Client: What surface does this nanobody cover on the target, a ferredoxin:thioredoxin reductase from unclassified Planctomycetota?

Consultant: It lies across a helix face and neighbouring cysteine-rich loops, in what may be one domain of the enzyme. All structures and outcomes here are computed, and none is measured.

Client: Here are the sequences, numbered sequentially along each chain rather than by an antibody scheme.

Target: MKEAIAGTDSKKRSLDLVEREVRERLEKWVAGTPYRFNPETSIVDTIIRGIAIRKIKAGDEYCPCRVLTGDVKKDARVVCPCVFSRAEIENDGICLCHLFVGPNYKG

Starting nanobody: DVQLVESGGGLVQPGGSLRLSCAASESILSIDAMAWYRQGPGEQRELVAVIYAIGLTYYADSVKGRFTISRDNAKNMVYLLMSNLRPEDTAVYYCNRGARRPWGQGTQVTVSS

Predicted structure:
Amino acid sequence: MKEAIAGTDSKKRSLDLVEREVRERLEKWVAGTPYRFNPETSIVDTIIRGIAIRKIKAGDEYCPCRVLTGDVKKDARVVCPCVFSRAEIENDGICLCHLFVGPNYKG
Amino acid sequence: DVQLVESGGGLVQPGGSLRLSCAASESILSIDAMAWYRQGPGEQRELVAVIYAIGLTYYADSVKGRFTISRDNAKNMVYLLMSNLRPEDTAVYYCNRGARRPWGQGTQVTVSS
Repeated sequence: MKEAIAGTDSKKRSLDLVEREVRERLEKWVAGTPYRFNPETSIVDTIIRGIAIRKIKAGDEYCPCRVLTGDVKKDARVVCPCVFSRAEIENDGICLCHLFVGPNYKG
Repeated sequence: DVQLVESGGGLVQPGGSLRLSCAASESILSIDAMAWYRQGPGEQRELVAVIYAIGLTYYADSVKGRFTISRDNAKNMVYLLMSNLRPEDTAVYYCNRGARRPWGQGTQVTVSS
């Protein structure tokens, strides 16, 4: 099946598709909150790529800044947006991975 | 709680190099993302680099190609290797887990001829 899928090109297209799906999901989520994506677009792009890598390699959209235990139930807590994000944004103005910021954040 | 201590700053001429160190009080194998920030005179603190748990890195545009963030899990250390330093890199540098308070004392880097 070498002609059906080129290895490097196939992996790139798959990652790009997953990145788009992740971005669309997170855009919908954040729109329902008082938060926003970090205005530094290059870090947002980096984080979304990290989430996409996690989905491909580990089976779900886990936050790239969190260490996984390998236990699906425990790791569910760190699927982006993880259970810690709201408290971190409220306390620090930005979540741990730098993806989401509060309304008063200044870059 | 993990305590982080910055070191390795100093006075260096333009074009020079420094390696900053961030010593963690506990194992960093379970530590999430680690970041370096800097704050120049009269400036707001700005993000410089991040190393994520999956090994992915981020660099601010102003330091791309010149700075390298890395971690040594066995030594509980995070590093920032700074090369081809410029006067605008003069700042107090801080390491942090995200942007958690309180911030450490930082380490001063001064790039001057």

How do they meet?

Consultant: The binder's CDR2 runs along the helix, from target Ser42 to Arg54, and onto the loop at Pro64 and Cys65. CDR1 meets that loop too, while the framework reaches target His98.

Client: What happens with I31Y and D32Y in CDR1, plus G98L and R100S in CDR3?

Consultant: Computed binding goes down sharply. Binder Asp32 originally forms a salt bridge with target Arg66 and rests against Cys65 and Leu96, while the other replaced residues only graze the target. The new design has no reliable pose. Added bulk could crowd the loops, but no single mutation can be blamed.

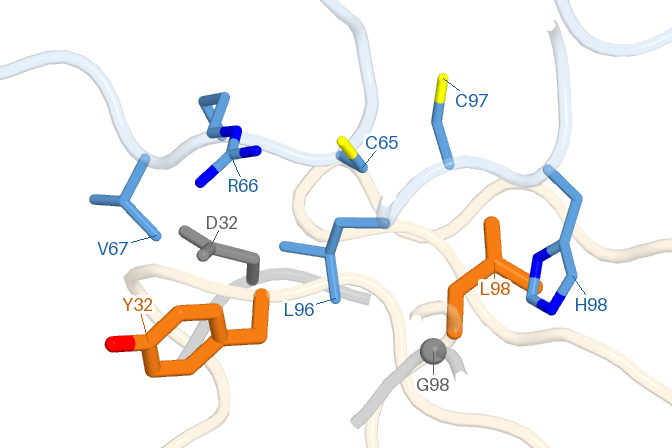
D32Y and G98L overlaid on the earlier pose near target Cys65, Arg66 and His98, with old side chains gray, new ones orange and target residues blue. Each close-up shows one of several predicted models, with close polar atoms joined by dashes; the description keeps to bonds found in a majority of the models.

Client: And A99P, in CDR3?

Consultant: It is expected to hurt. Binder Ala99 brushes target Asp92 and Ile94, and proline brushes Ile94 and His98. In this setting, the ring may restrict the backbone without gaining any firm packing.

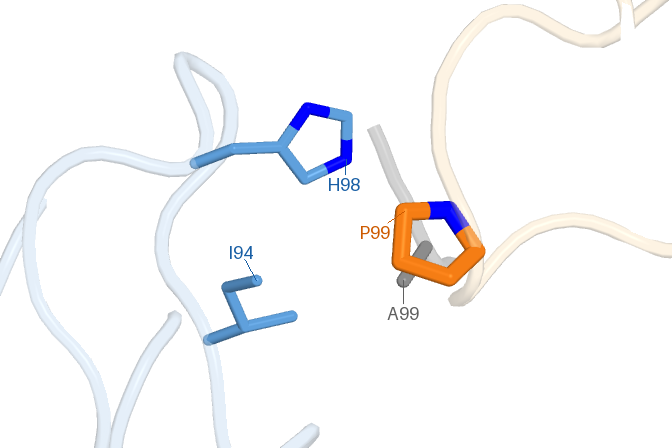
A99P beside target Ile94 and His98.

Client: What does S30T do in CDR1?

Consultant: It is predicted to be neutral. Binder Ser30 hardly reaches target Val67, and threonine makes no lasting contact, so little seems at stake. The starting nanobody remains the working design.

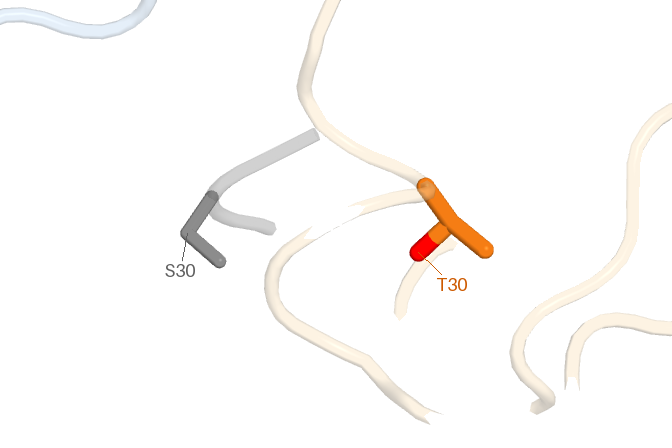
S30T, with the old binder overlaid on the new pose and no target residue close enough to draw.

Client: How about Y52K with I54Y, both in CDR2?

Consultant: That design underperforms in silico by a wide margin. Binder Tyr52 lies against target Ile47, Pro64, Cys65 and Cys97, hydrogen bonding to the Cys97 backbone, while Ile54 covers Gly50, Arg54 and Pro64. The variant finds no dependable placement. Lysine's charge plausibly suits that nonpolar patch poorly, though the larger side chain at 54 could also contribute.

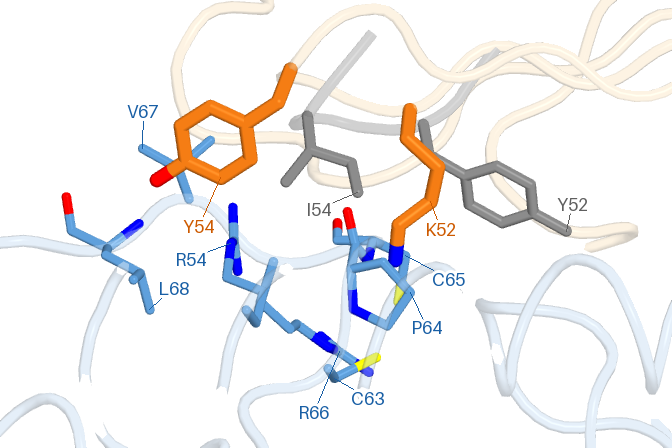
Y52K and I54Y overlaid on the earlier pose near target Arg54, Pro64 and Cys65.

Client: Suppose Y52L is paired with G98F.

Consultant: The modelled interaction gets weaker. Binder Leu52 contacts target Thr46 and Pro64, and Phe98 presses against Ile43, Cys65, Cys97 and His98. The pose shifts, adding some packing elsewhere but breaking hydrogen bonds from binder Ala33 to target Cys65, Ala53 to Pro64, and Tyr37 to His98. The phenyl ring may wedge the nanobody out of register, though it isn't tested alone.

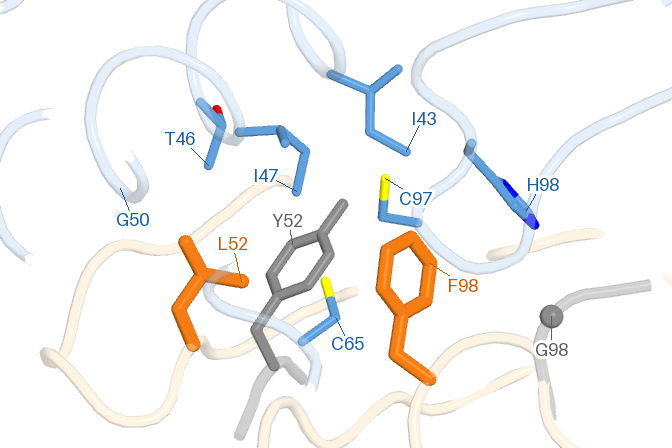
Y52L and G98F among target Ile43, Thr46, Cys65 and His98.

Client: What about A53H and I54S in CDR2?

Consultant: Together they are predicted to be deleterious. Binder Ala53 normally tucks against target Cys65, Arg66 and Val67, with a backbone hydrogen bond to Pro64. With histidine there and serine replacing its nonpolar neighbour, the pose becomes uncertain. This pair alone cannot show which mutation is responsible.

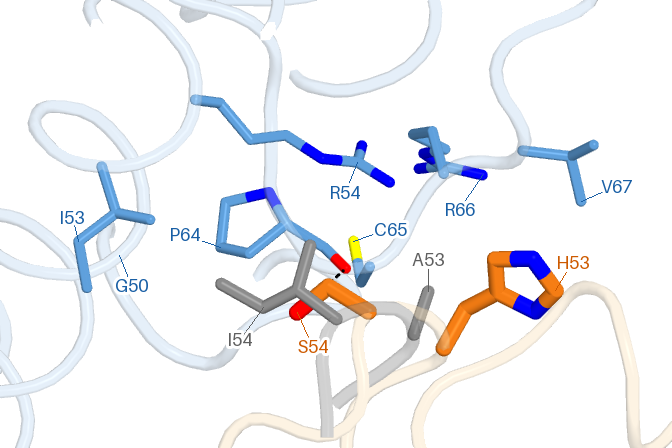
A53H and I54S near target Arg54, Pro64 and Arg66.

Client: And I54S by itself?

Consultant: Computed binding stays about level. Binder Ser54 gives up target Gly50 and Arg54 but keeps Pro64, now with a backbone hydrogen bond. Binder Tyr58 gains a hydrogen bond to target Ser42, while binder Ala33 loses hold of target Cys65. These changes may offset each other, which points to histidine as the likelier problem in the previous pair. The working design is unchanged.

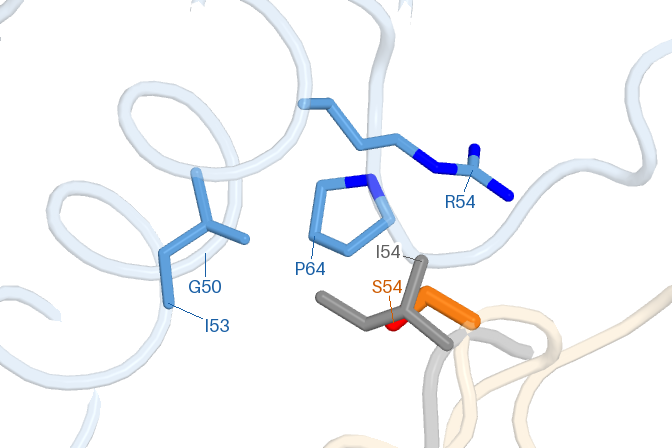
I54S near target Gly50, Arg54 and Pro64.

Client: How does Y58K fare with R100Y?

Consultant: It is expected to hurt badly, and no clear pose emerges. Binder Tyr58, in CDR2, originally rests on target Ser42 and Ile43, and Arg100 just reaches target Asp92. Losing an aromatic face on the helix could matter, as could removing a positive charge near an acidic residue.

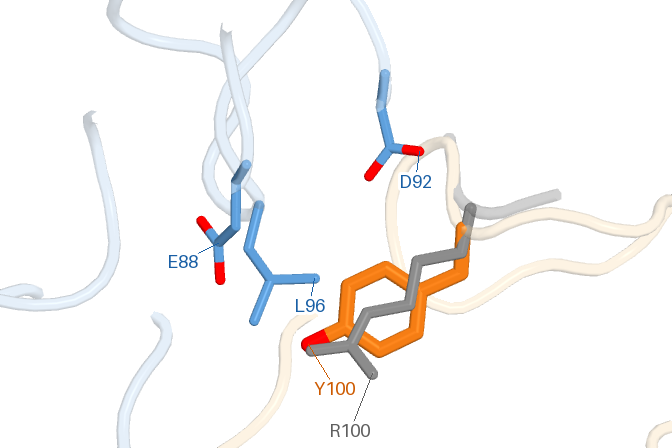
R100Y overlaid on the earlier pose near target Glu88, Asp92 and Leu96.

Client: What does A53F do alone?

Consultant: The design underperforms in silico and has no trustworthy pose. Binder Ala53 sits close enough to bond with the backbone of target Pro64, so a phenyl ring probably lacks room there. That would fit the histidine result too.

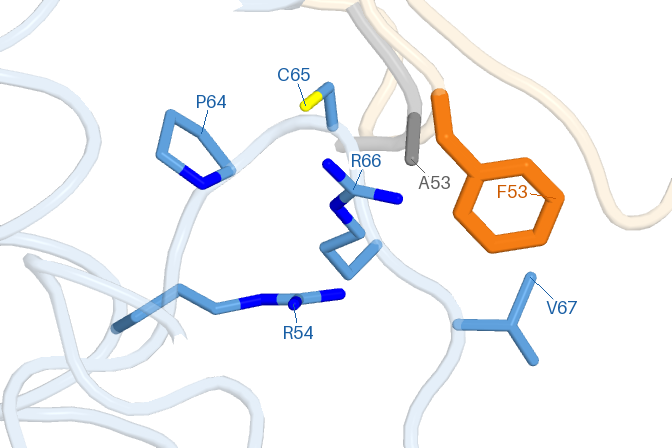
A53F beside target Pro64, Cys65, Arg66 and Val67.

Client: And A53K with Y58F?

Consultant: The modelled interaction gets much weaker, with the placement unresolved. Lysine puts a long, positive side chain where binder Ala53 meets target Arg66, and phenylalanine removes the binder's hydroxyl near target Ser42. Crowding and repulsion are plausible, but the mutations' effects aren't separated.

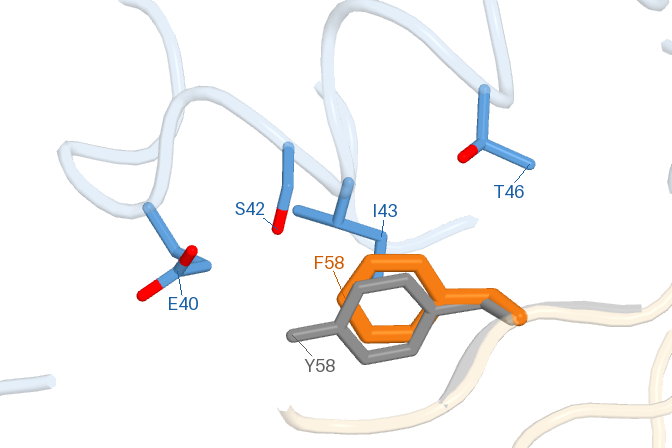
Y58F overlaid on the earlier pose near target Ser42, Ile43 and Thr46.

Client: What about L56S, also in CDR2?

Consultant: Computed binding goes down. Binder Leu56 leans on target Thr46, and the serine variant has no convincing pose. A small polar side chain presumably cannot replace leucine's nonpolar cover on the helix.

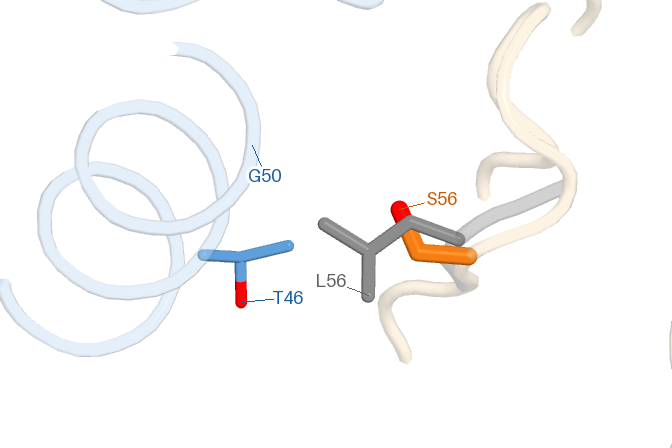
L56S near target Thr46 and Gly50.

Client: Take A33S in CDR1 together with Y52L.

Consultant: This pair outperforms the starting nanobody in silico and becomes the working design. Binder Ser33 retains alanine's packing and backbone hydrogen bond with target Cys65. Leu52 loses tyrosine's bond to target Cys97 but keeps Ile47 and Pro64, suitable partners for an aliphatic side chain. Binder Ile54 also gains target Ile53, and binder Tyr58 gains target Glu40. Neither mutation can take sole credit, but leucine is evidently tolerated, casting more suspicion on G98F earlier.

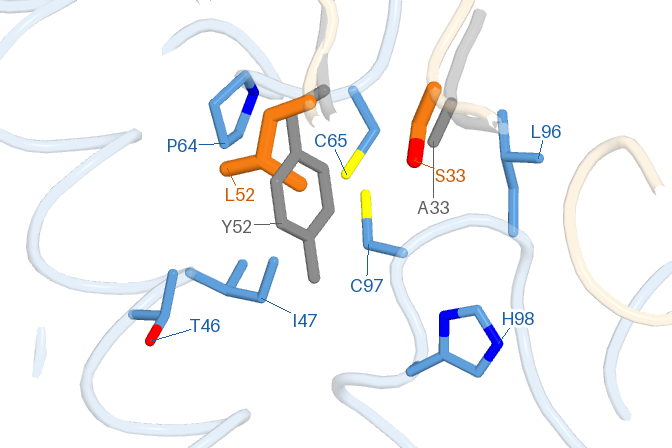
A33S and Y52L near target Ile47, Pro64 and Cys65.

Client: What does A99P do on this background?

Consultant: Here it is predicted to be beneficial, and it is carried forward. Where binder Ala99 only skims the surface, Pro99 settles against target Ile94, Leu96 and His98. Binder Tyr58 leaves target Glu40, and binder Asp61 again approaches that like charge. Since the same mutation is expected to hurt the starting nanobody, the changes at 33 and 52 may position the ring to reach this largely nonpolar patch.

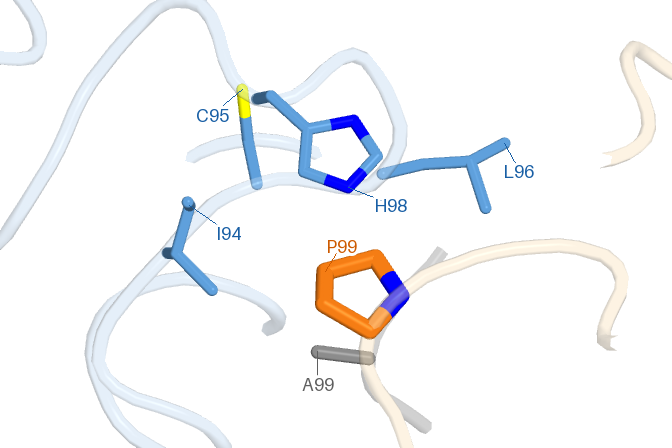
A99P beside target Ile94, Leu96 and His98.

Client: How about Y58L with G98N?

Consultant: Computed binding drops steeply, and the pose is no longer well defined. Binder Tyr58 spans target Ser42, Ile43 and Thr46 in the working design, while Gly98 sits just off target Leu96. Leucine may cover too little helix, or asparagine may crowd a space that glycine leaves open.

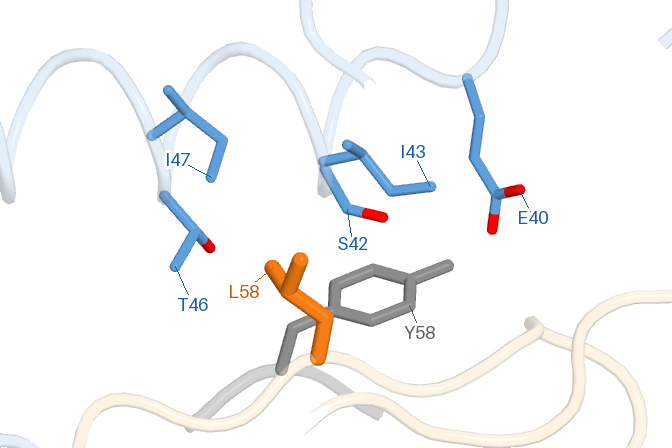
Y58L near target Ser42, Ile43 and Thr46.

Client: And D32S, L52A, Y58F and P99L together?

Consultant: They are predicted to be strongly deleterious, with no settled pose. Binder Asp32, which now hydrogen bonds to the target Val67 backbone, is shortened. So is Leu52, over target Ile47 and Pro64. The binder also loses Tyr58's hydroxyl and Pro99's ring. Reduced packing is a plausible cause, but too much changes to say where.

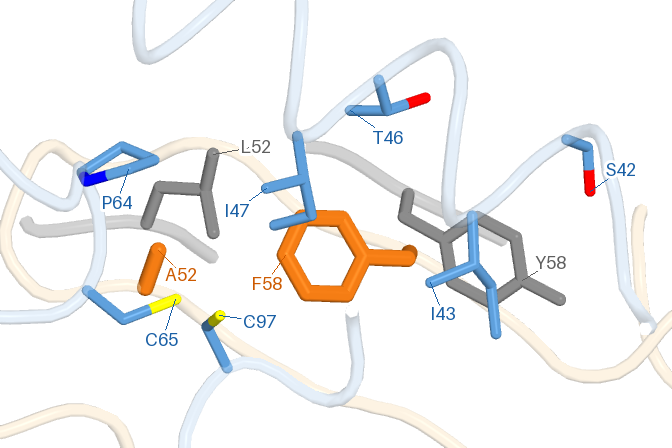
L52A and Y58F near target Ile43, Ile47 and Pro64.

Client: What comes of L29G in CDR1 with P99R?

Consultant: The design falls far behind in silico. Binder position 29 has no sustained target contact either way, while Arg99 only grazes target Leu96 and His98 and misses Ile94. A flexible, charged side chain probably fits this patch less well than proline, although glycine could also loosen CDR1.

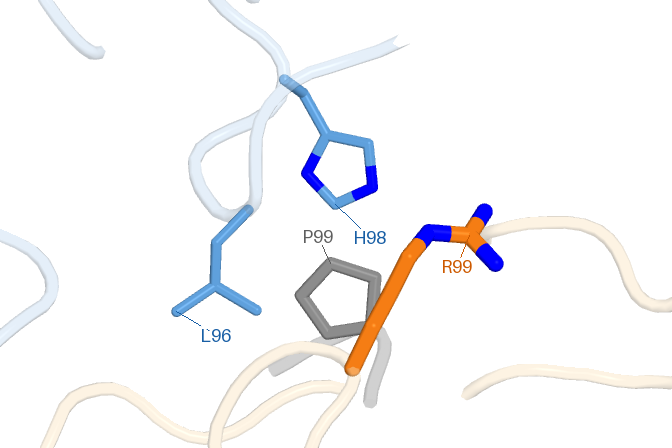
P99R near target Leu96 and His98, with the old binder overlaid on the new pose.

Client: What about D32G alone?

Consultant: The modelled interaction gets stronger, so it joins the working design. Binder Asp32's hydrogen bond to target Val67 disappears, and glycine only lightly touches Cys65 and Val67. The contacts don't explain the gain. Glycine might allow a more comfortable backbone shape.

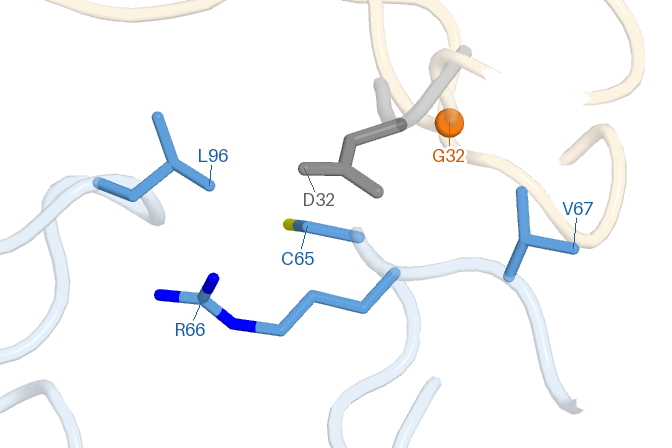
D32G near target Cys65, Arg66 and Val67.

Client: And A53V with T57E, in CDR2?

Consultant: The pair is predicted to be neutral and isn't kept. Binder Val53 preserves the backbone bond to target Pro64 and the contact with Cys65, and adds Arg66. Glu57, like threonine, scarcely meets target Thr46. Compact valine apparently fits where larger side chains may not.

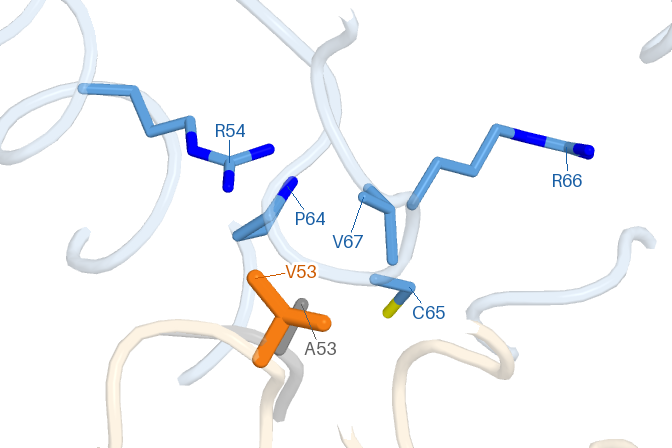
A53V beside target Pro64, Cys65 and Arg66.

Client: What happens with V50M, A53V, I54L and Y59Q, all in CDR2?

Consultant: Computed binding goes up, and they are all kept. Binder Met50 rests on target His98, which valine only brushes. Val53 keeps its backbone bond and extends its packing to target Arg54 and Arg66. Leu54 sits more loosely than isoleucine, skimming target Ile53, Arg54 and Lys57, and position 59 stays clear of the target. Binder Arg100 also gains target Glu88. Fuller packing at 50 and 53 may explain the result, but no mutation is isolated.

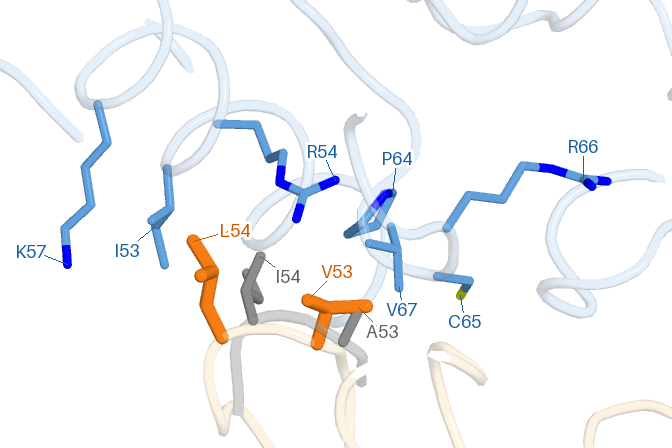
A53V and I54L near target Ile53, Arg54, Pro64 and Arg66.

Client: Which design is best overall?

Consultant: That one, carrying D32G, A33S, V50M, Y52L, A53V, I54L, Y59Q and A99P. It far outperforms the starting nanobody in silico, with a confidently predicted interface.

Final nanobody: DVQLVESGGGLVQPGGSLRLSCAASESILSIGSMAWYRQGPGEQRELVAMILVLGLTYQADSVKGRFTISRDNAKNMVYLLMSNLRPEDTAVYYCNRGPRRPWGQGTQVTVSS

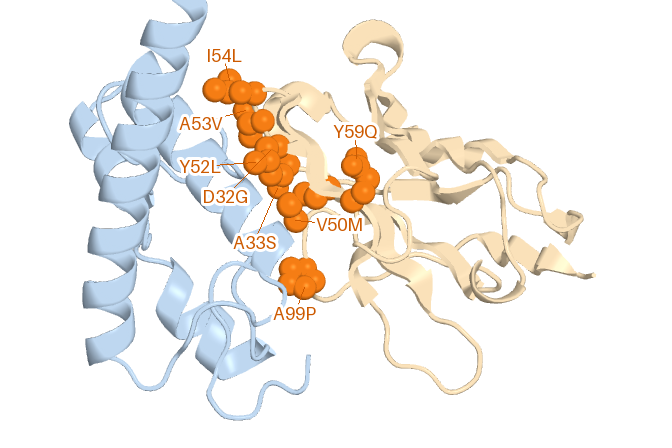
The final complex, with the target pale blue, the binder pale orange and side chains that differ from the start as orange spheres.

Client: So what does this target want from a binder?

Consultant: The predictions favor close backbone pairing with the target's Pro64 and Cys65, supplied by binder positions 53 and 33. Both take compact side chains: alanine or valine at 53, and alanine or serine at 33. Glycine is favored over aspartate at neighbouring 32.

Along the helix, they favor binder Leu52 against target Ile47, Leu56 against Thr46 and Arg49, and Tyr58 across Ser42, Ile43 and Thr46. Target His98 is met by binder Tyr37, Leu47 and Met50, and by Pro99, which also covers target Ile94 and Leu96 once the surrounding residues suit it. Binder Arg100 supplies modelled salt bridges to target Glu88 and Asp92. Positions 30, 54 and 57 appear more forgiving.

They argue against large side chains at binder 53 and serine at 56. Lysine at 52, arginine at 99, and replacements for Tyr58, Gly98 or Arg100 also look risky, though that evidence comes only from combined mutations. Overall, they favor snug, mostly nonpolar packing that leaves the backbone hydrogen bonds in register.